Biochemist: The target is an FG-GAP repeat-containing protein from Methylobacterium.

Target sequence: MIRTGLFWASFVAILAASPVGAQSKAAAYLIQQAISEGCESHRGTMDASGAIERDLDGDGVPDLIIADDGLRCSGPSPRSINCGMQVCSVTFYLRRGPLLRKVHDMLGAGLSVGSERIPKVHMYAHGGRRGFVRWNGSRFD

Starting nanobody, numbered sequentially: DVQLQESGGGLVQAGGSLRLSCAASGSISDFYLMGWWRQAPGKEREFVARIDIDGEILLADSVKGRFTISIDSAENTLALQMNRLKPEDTAVYYCFAMRRGKYWGQGTQVTVSS

This is the structural model for those sequences.
């Protein structure tokens, strides 16, 4: 058995992936508030589908959508209290300096965000109708 | 904008009953969710009950079997029937409604004496 004179020196570069911690303090705060409210102060998690960080108004900085459909609660109810049988609260925040400003509330489920510079935000409404909203320069419509 | 007005609060003996009502400006049948939250002095606001437009009801465990939530379409009100009241039910009760945004009433005091 050769113990000396051989080196298996494999230097693996440890790539430290930036965690979801590119997320601002404002976004983290809003997500935690949504979990606390939606889960009745029980523990919960927010799936990526429920905390969508994207440039929504085309200004080059990430905005935020909180969709309660993405909440998973550990309490007596596994779903957010802001969900009914079919759809949930969806809240839109636009980045304005250091803050995320709430600009739109609606109901929806199954969100997906398009690839456009100012993207369509697709969702299902109560009754199963499919639709979208998009920033028009002053509001989501 | 939506205005919510609670009524029916008051003082009641333990084991008694009380009925809260919440009147809404505009048609109550347009709300996707309606419900009740409560806050006792020095405590966080806690969920009590909600009903959705399809009639799905969710009750907090602490009130199951004692409280009933309903919509009275004729009166355009949300109701909370509270039976077998306990001192720990003492709180300000807030009406809550969701259409596109979230709306809160100003609250009504419920006091349950032992």
């Amino acid at each position: 058995m050769i113990r000396t004179g051989l080196f298996w020196a494999s230097f693996v570069a440890i790539l430290a992936a930036s965690p979801v911690g590119a997320q601002s303090k404002a976004a983290a705060y809003l997500i935690q508030q949504a979990i606390s409210e939606g889960c009745e102060s029980h523990r919960g998690t927010m799936d990526a589908s429920g905390a969508i960080e994207r440039d929504l108004d085309g200004d080059g900085v990430p905005d935020l959508i909180i969709a309660d459909d993405g909440l998973r609660c550990s309490g007596p109810s596994p779903r957010s209290i802001n969900c009914g049988m079919q759809v949930c609260s969806v809240t839109f925040y636009l980045r304005r300096g250091p803050l995320l400003r709430k600009v739109h509330d609606m109901l929806g489920a199954g969100l997906s965000v398009g690839s456009e510079r100012i993207p369509k935000v697709h969702m299902y409404a109560h009754g199963g109708r499919r639709g979208f909203v998009r920033w028009n320069g002053s509001r989501f419509d | 904008d939506v205005q919510l007005q609670e009524s029916g609060g008051g003082l009641v003996q333990a084991g008694g009953s009380l009925r809260l009502s919440c009147a809404a400006s505009g048609s109550i049948s347009d709300f996707y969710l309606m419900g009740w939250w409560r806050q006792a002095p020095g405590k966080e606001r806690e969920f009590v009950a909600r009903i959705d437009i399809d009639g799905e009801i969710l009750l907090a465990d602490s009130v199951k079997g004692r409280f009933t939530i309903s919509i009275d379409s004729a009166e355009n009100t949300l109701a909370l029937q509270m039976n077998r009241l306990k001192p720990e039910d003492t709180a300000v009760y807030y009406c809550f409604a969701m259409r596109r945004g979230k709306y809160w009433g100003q609250g009504t005091q419920v006091t349950v004496s032992s």

Structural biologist: All structures and mutation effects here come from computational predictions, not measurements.

Biochemist: What do Y32F, L33T and R50K do to the nanobody?

Structural biologist: In CDR1, Y32 hydrogen-bonds to the target's backbone at M85, Q86 and V87, and L33 rests on target N82 and C83. In CDR2, R50 bonds to the backbone of that same C83. The variant is predicted to bind far more weakly, with no reliable placement on the target. Losing the tyrosine hydroxyl, leucine's bulk and arginine's guanidinium could each loosen the hold on this loop.

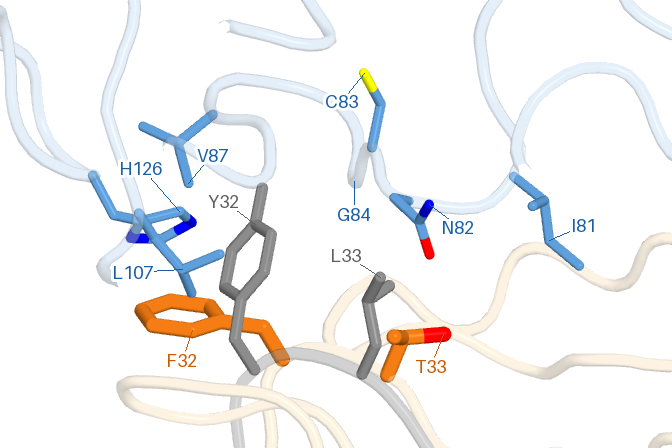
Y32F and L33T near target N82, C83 and V87, with old side chains gray, new ones orange and target residues blue. In every panel, a dashed line is a polar contact in that particular model; only those that persist from model to model count as bonds in the text.

Biochemist: And Y32F with L33V and L58P?

Structural biologist: This changes the same CDR1 pair, plus CDR2's L58, which lies against target S77 and I81. Affinity is expected to fall sharply, and no clear binding mode emerges. Valine may not reach far enough, and proline may distort the binder's backbone.

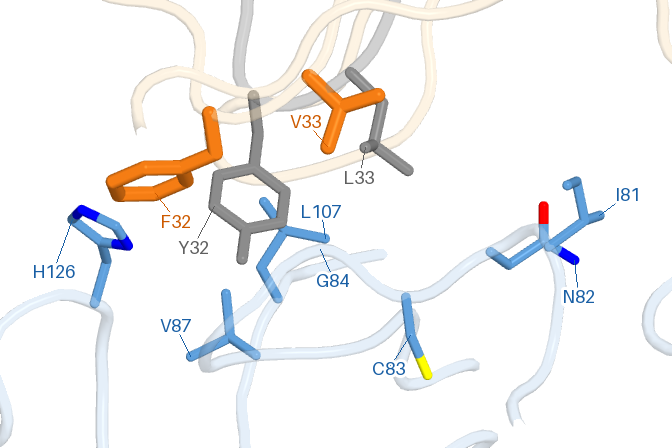
Y32F and L33V beside target N82, C83 and V87.

Biochemist: What about R50L and M98S?

Structural biologist: R50 bonds to target C83, while M98 in CDR3 contacts target N82, S89 and L107. The pair is expected to reduce affinity greatly, leaving the complex uncertain. Leucine's side chain cannot hydrogen-bond and serine offers little packing surface, so either could be responsible.

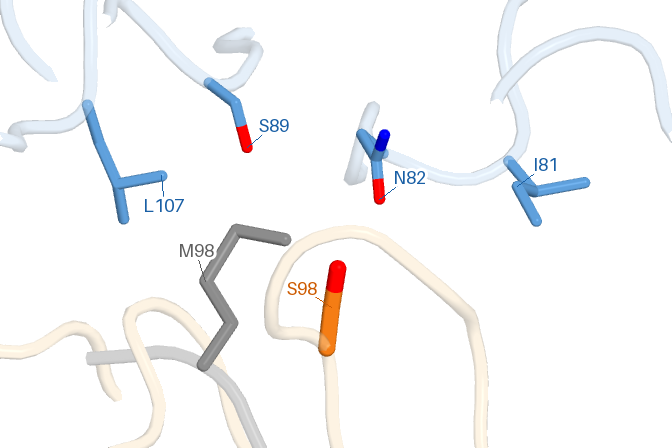
M98S among target N82, S89 and L107.

Biochemist: How do L58I and R100A fare?

Structural biologist: L58 touches target S77 and I81, and CDR3's R100 pairs backbone to backbone with target M106. This variant is predicted to bind more tightly and becomes the baseline. I58 keeps only the S77 contact, and A100 sits against target D105 without the backbone bond. Those contacts don't explain the gain, though shedding a long, flexible arginine might help.

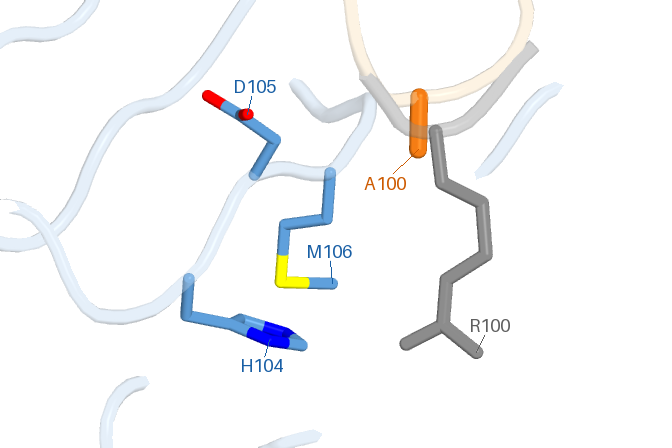
R100A next to target H104, D105 and M106.

Biochemist: On that baseline, what about Y32H, D52E and D54Q?

Structural biologist: Y32 nestles among target G84, V87, L107 and H126. In CDR2, D52 bonds to the target's M85 backbone, and D54 to target Q86 and H126. Predicted binding is much weaker, with no trustworthy pose. Histidine is smaller than tyrosine, and the longer replacements for the aspartates may overshoot their partners.

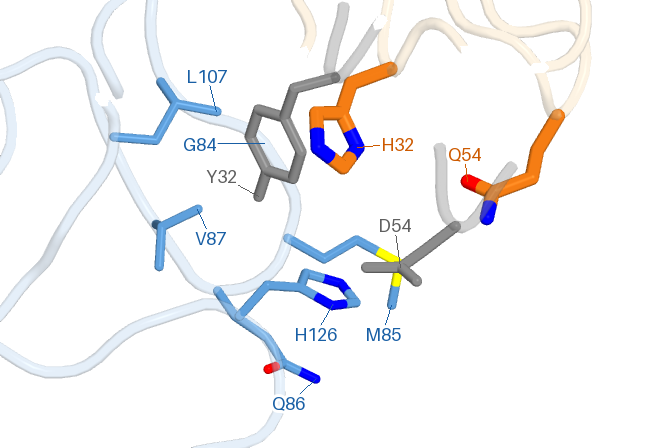
Y32H and D54Q around target Q86, V87 and H126.

Biochemist: And D54L with R99K?

Structural biologist: Besides its hydrogen bonds, D54 leans on target M85, whereas CDR3's R99 only grazes target L107. A large drop in affinity is expected, and the new contacts are uncertain. I suspect D54L more, since leucine cannot replace those bonds, but neither mutation is isolated.

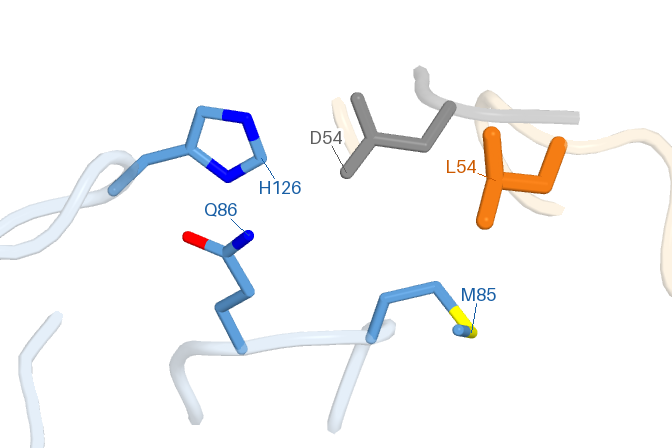
D54L beside target M85, Q86 and H126.

Biochemist: What happens with L33S and E56D?

Structural biologist: L33 covers target N82 and C83, and CDR2's E56 touches target M85 and bonds to its backbone. The variant is predicted to bind far more weakly and lacks a convincing pose. Both side chains get shorter, perhaps leaving the target loop out of reach.

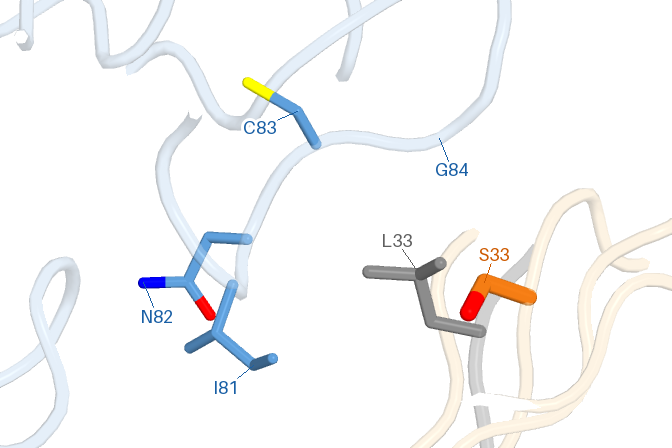
L33S near target N82 and C83.

Biochemist: How about Y32V and R99F?

Structural biologist: Y32 bonds to the target backbone at Q86 and V87, while R99 just brushes target L107. These mutations are expected to reduce affinity severely, with no dependable complex. Valine lacks both the ring and the hydroxyl, and a peripheral phenylalanine probably cannot compensate.

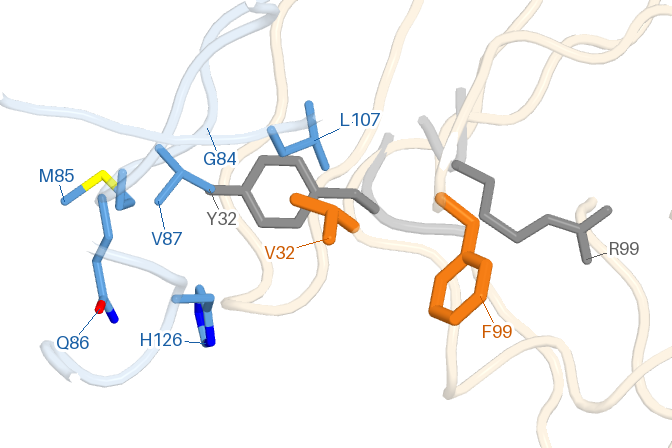
Y32V and R99F with target V87, L107 and H126.

Biochemist: And D54Q with E56I?

Structural biologist: Both acidic residues touch target M85 and make hydrogen bonds around it. The prediction is much weaker binding, without a well-defined pose. Isoleucine has no polar group to offer, and glutamine changes both reach and charge, which may unravel this network.

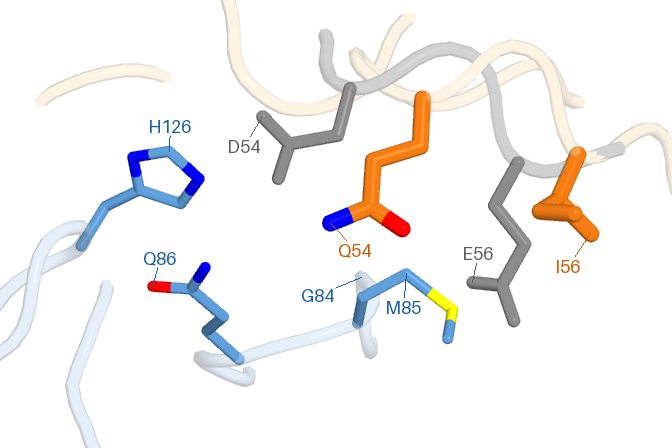
D54Q and E56I near target M85, Q86 and H126.

Biochemist: What do L33I, M98I and R99K do?

Structural biologist: L33 contacts target N82 and C83, M98 contacts target N82 and S89, and R99 skims target L107. Together the mutations are expected to enhance affinity, and all three join the baseline. I33 keeps both partners, I98 keeps N82, and K99 stays peripheral. The less flexible, beta-branched isoleucines may fit around N82 at a lower entropic cost, but no single mutation can take the credit.

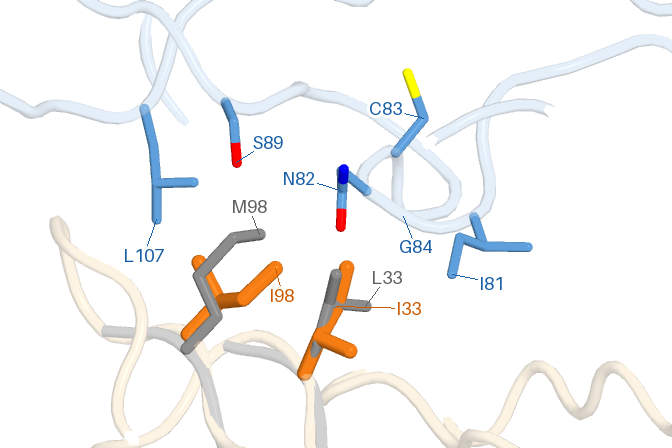
L33I and M98I around target N82, C83 and S89.

Biochemist: From there, what about I33V, D54K and E56Y?

Structural biologist: I33 sits on target N82 and C83, D54 bonds to target H126, and E56 now forms a salt bridge with target R79. The variant is predicted to bind much more weakly and cannot be placed reliably. Reversing one negative charge and removing another probably disrupts both polar links, while valine trims the packing.

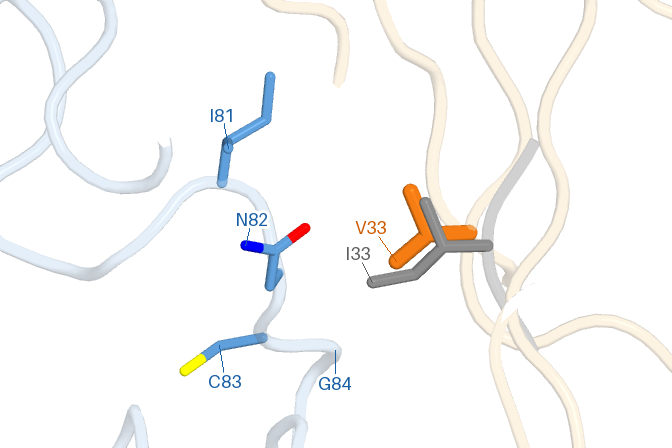
I33V beside target N82 and C83.

Biochemist: And Y32W, I98L and G101S?

Structural biologist: Y32 fits against target V87, L107 and H126, I98 meets target N82, and CDR3's G101 lightly touches target D105. Expected affinity falls steeply, and the pose is unresolved. Tryptophan may be too bulky, although leucine's different branching or the loss of glycine's flexibility could also matter.

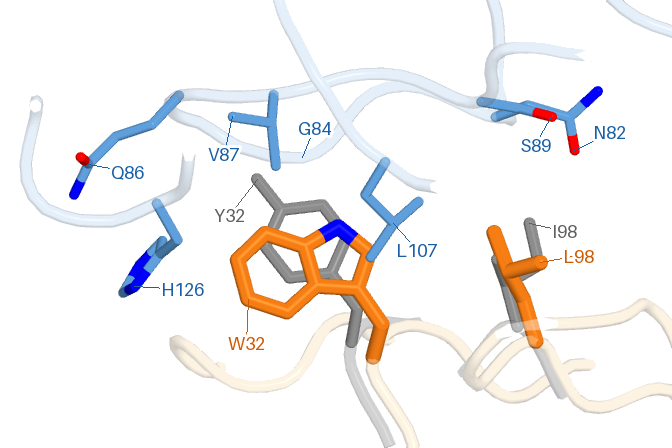
Y32W and I98L among target N82, V87, L107 and H126.

Biochemist: What about D52N and D54N?

Structural biologist: D52 bonds to the target's M85 backbone, and D54 to target H126. The pair is expected to reduce affinity greatly, with no credible bound arrangement. Asparagine is about aspartate's size, which suggests that charge or hydrogen-bond acceptance matters at one or both positions.

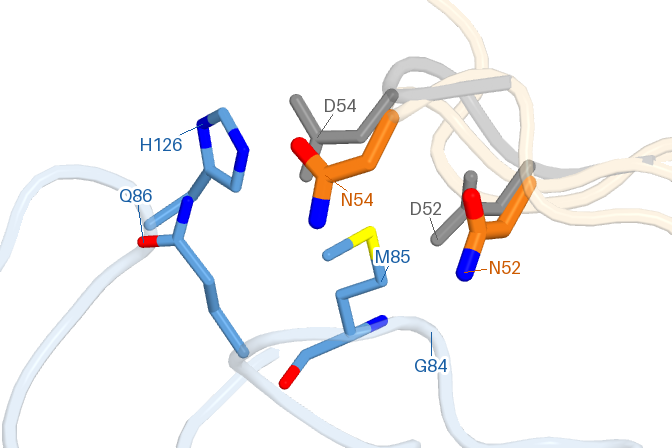
D52N and D54N, laid onto the baseline's pose, near target M85 and H126.

Biochemist: How does Y32F fare with D54E?

Structural biologist: Y32 bonds to the backbone of target Q86 and V87, and D54 engages target M85 and H126. This variant is predicted to bind more weakly, though it still docks. F32 lies against target C83, G84, V87 and L107 without hydrogen bonds, and E54 hardly meets M85 or H126. A100 gains a contact with target M106, but D52 loses target G84 and M85, and E56 loses M85 too. The missing hydroxyl may cost anchoring, while the longer glutamate may push CDR2 away.

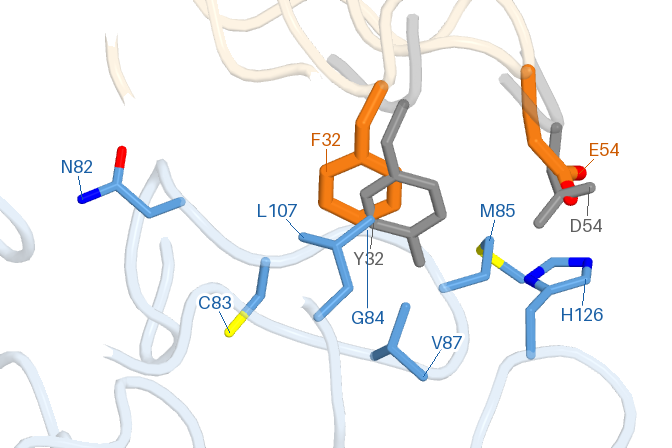
Y32F and D54E near target M85, V87 and H126.

Biochemist: And Y32R with A100H?

Structural biologist: Y32 rests on target V87 and L107, while A100 only skirts target D105, M106 and L107. Far weaker binding is predicted, with no settled pose. A charged arginine probably suits that partly hydrophobic site poorly, and histidine's share is unclear.

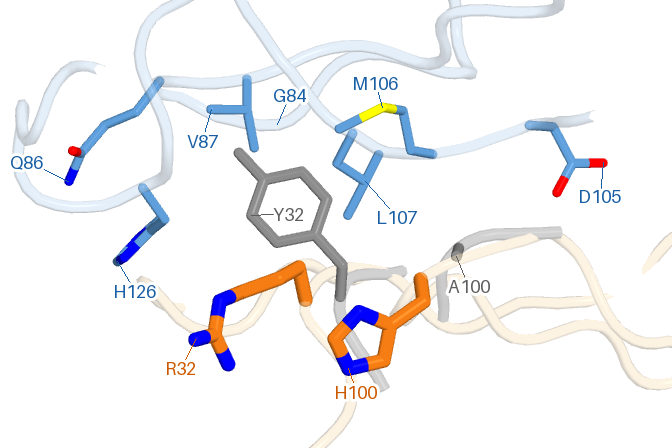
Y32R and A100H with target V87, D105, M106 and L107.

Biochemist: What about D54L, K99S and K102S?

Structural biologist: D54 bonds to target H126, K99 grazes target L107, and CDR3's K102 forms a salt bridge with E37 on a target helix. The mutations are expected to reduce affinity heavily, and no reliable complex results. The new side chains can preserve neither that bond nor the bridge, a plausible cause.

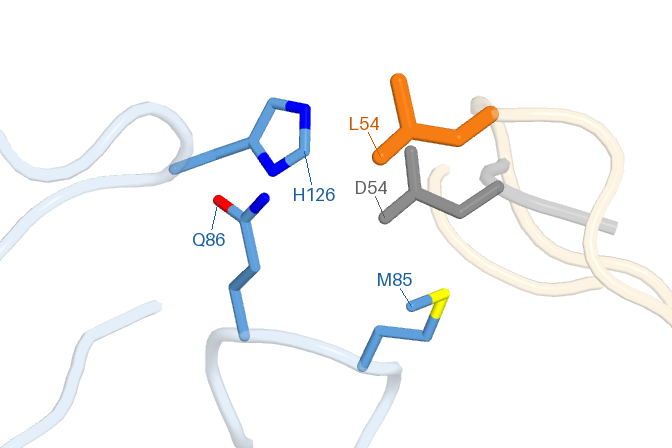
D54L near target M85, Q86 and H126.

Biochemist: Which design comes out best overall?

Structural biologist: The one carrying L33I, L58I, M98I, R99K and R100A. It has a confidently modelled interface and is predicted to bind far more tightly than the starting nanobody.

Its sequence is: DVQLQESGGGLVQAGGSLRLSCAASGSISDFYIMGWWRQAPGKEREFVARIDIDGEIILADSVKGRFTISIDSAENTLALQMNRLKPEDTAVYYCFAIKAGKYWGQGTQVTVSS

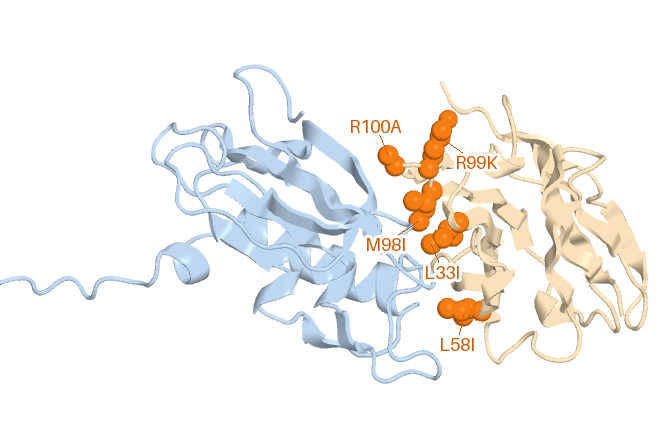
The final complex, with the target pale blue, the binder pale orange and side chains that differ from the start as orange spheres.

Biochemist: So what does this target want from a binder?

Structural biologist: The predictions favor a close fit around the target loop from I81 to V87. On the binder, that means tyrosine at 32 for packing and backbone bonds, and medium-sized hydrophobic residues at 33 and 98, both isoleucine in the best design. They also favor keeping R50 for backbone bonds, short acidic side chains at 52 and 54, and E56 and K102 opposite target R79 and E37. The framework's W37 and F47 cover target I81 but are never varied.

There seems to be room for change at binder positions 58, 99 and 100, where the best design has isoleucine, lysine and alanine. The predictions disfavor replacing Y32, shrinking residue 33, and lengthening or neutralizing the CDR2 aspartates. Since every variant combines mutations, each of these preferences remains an inference.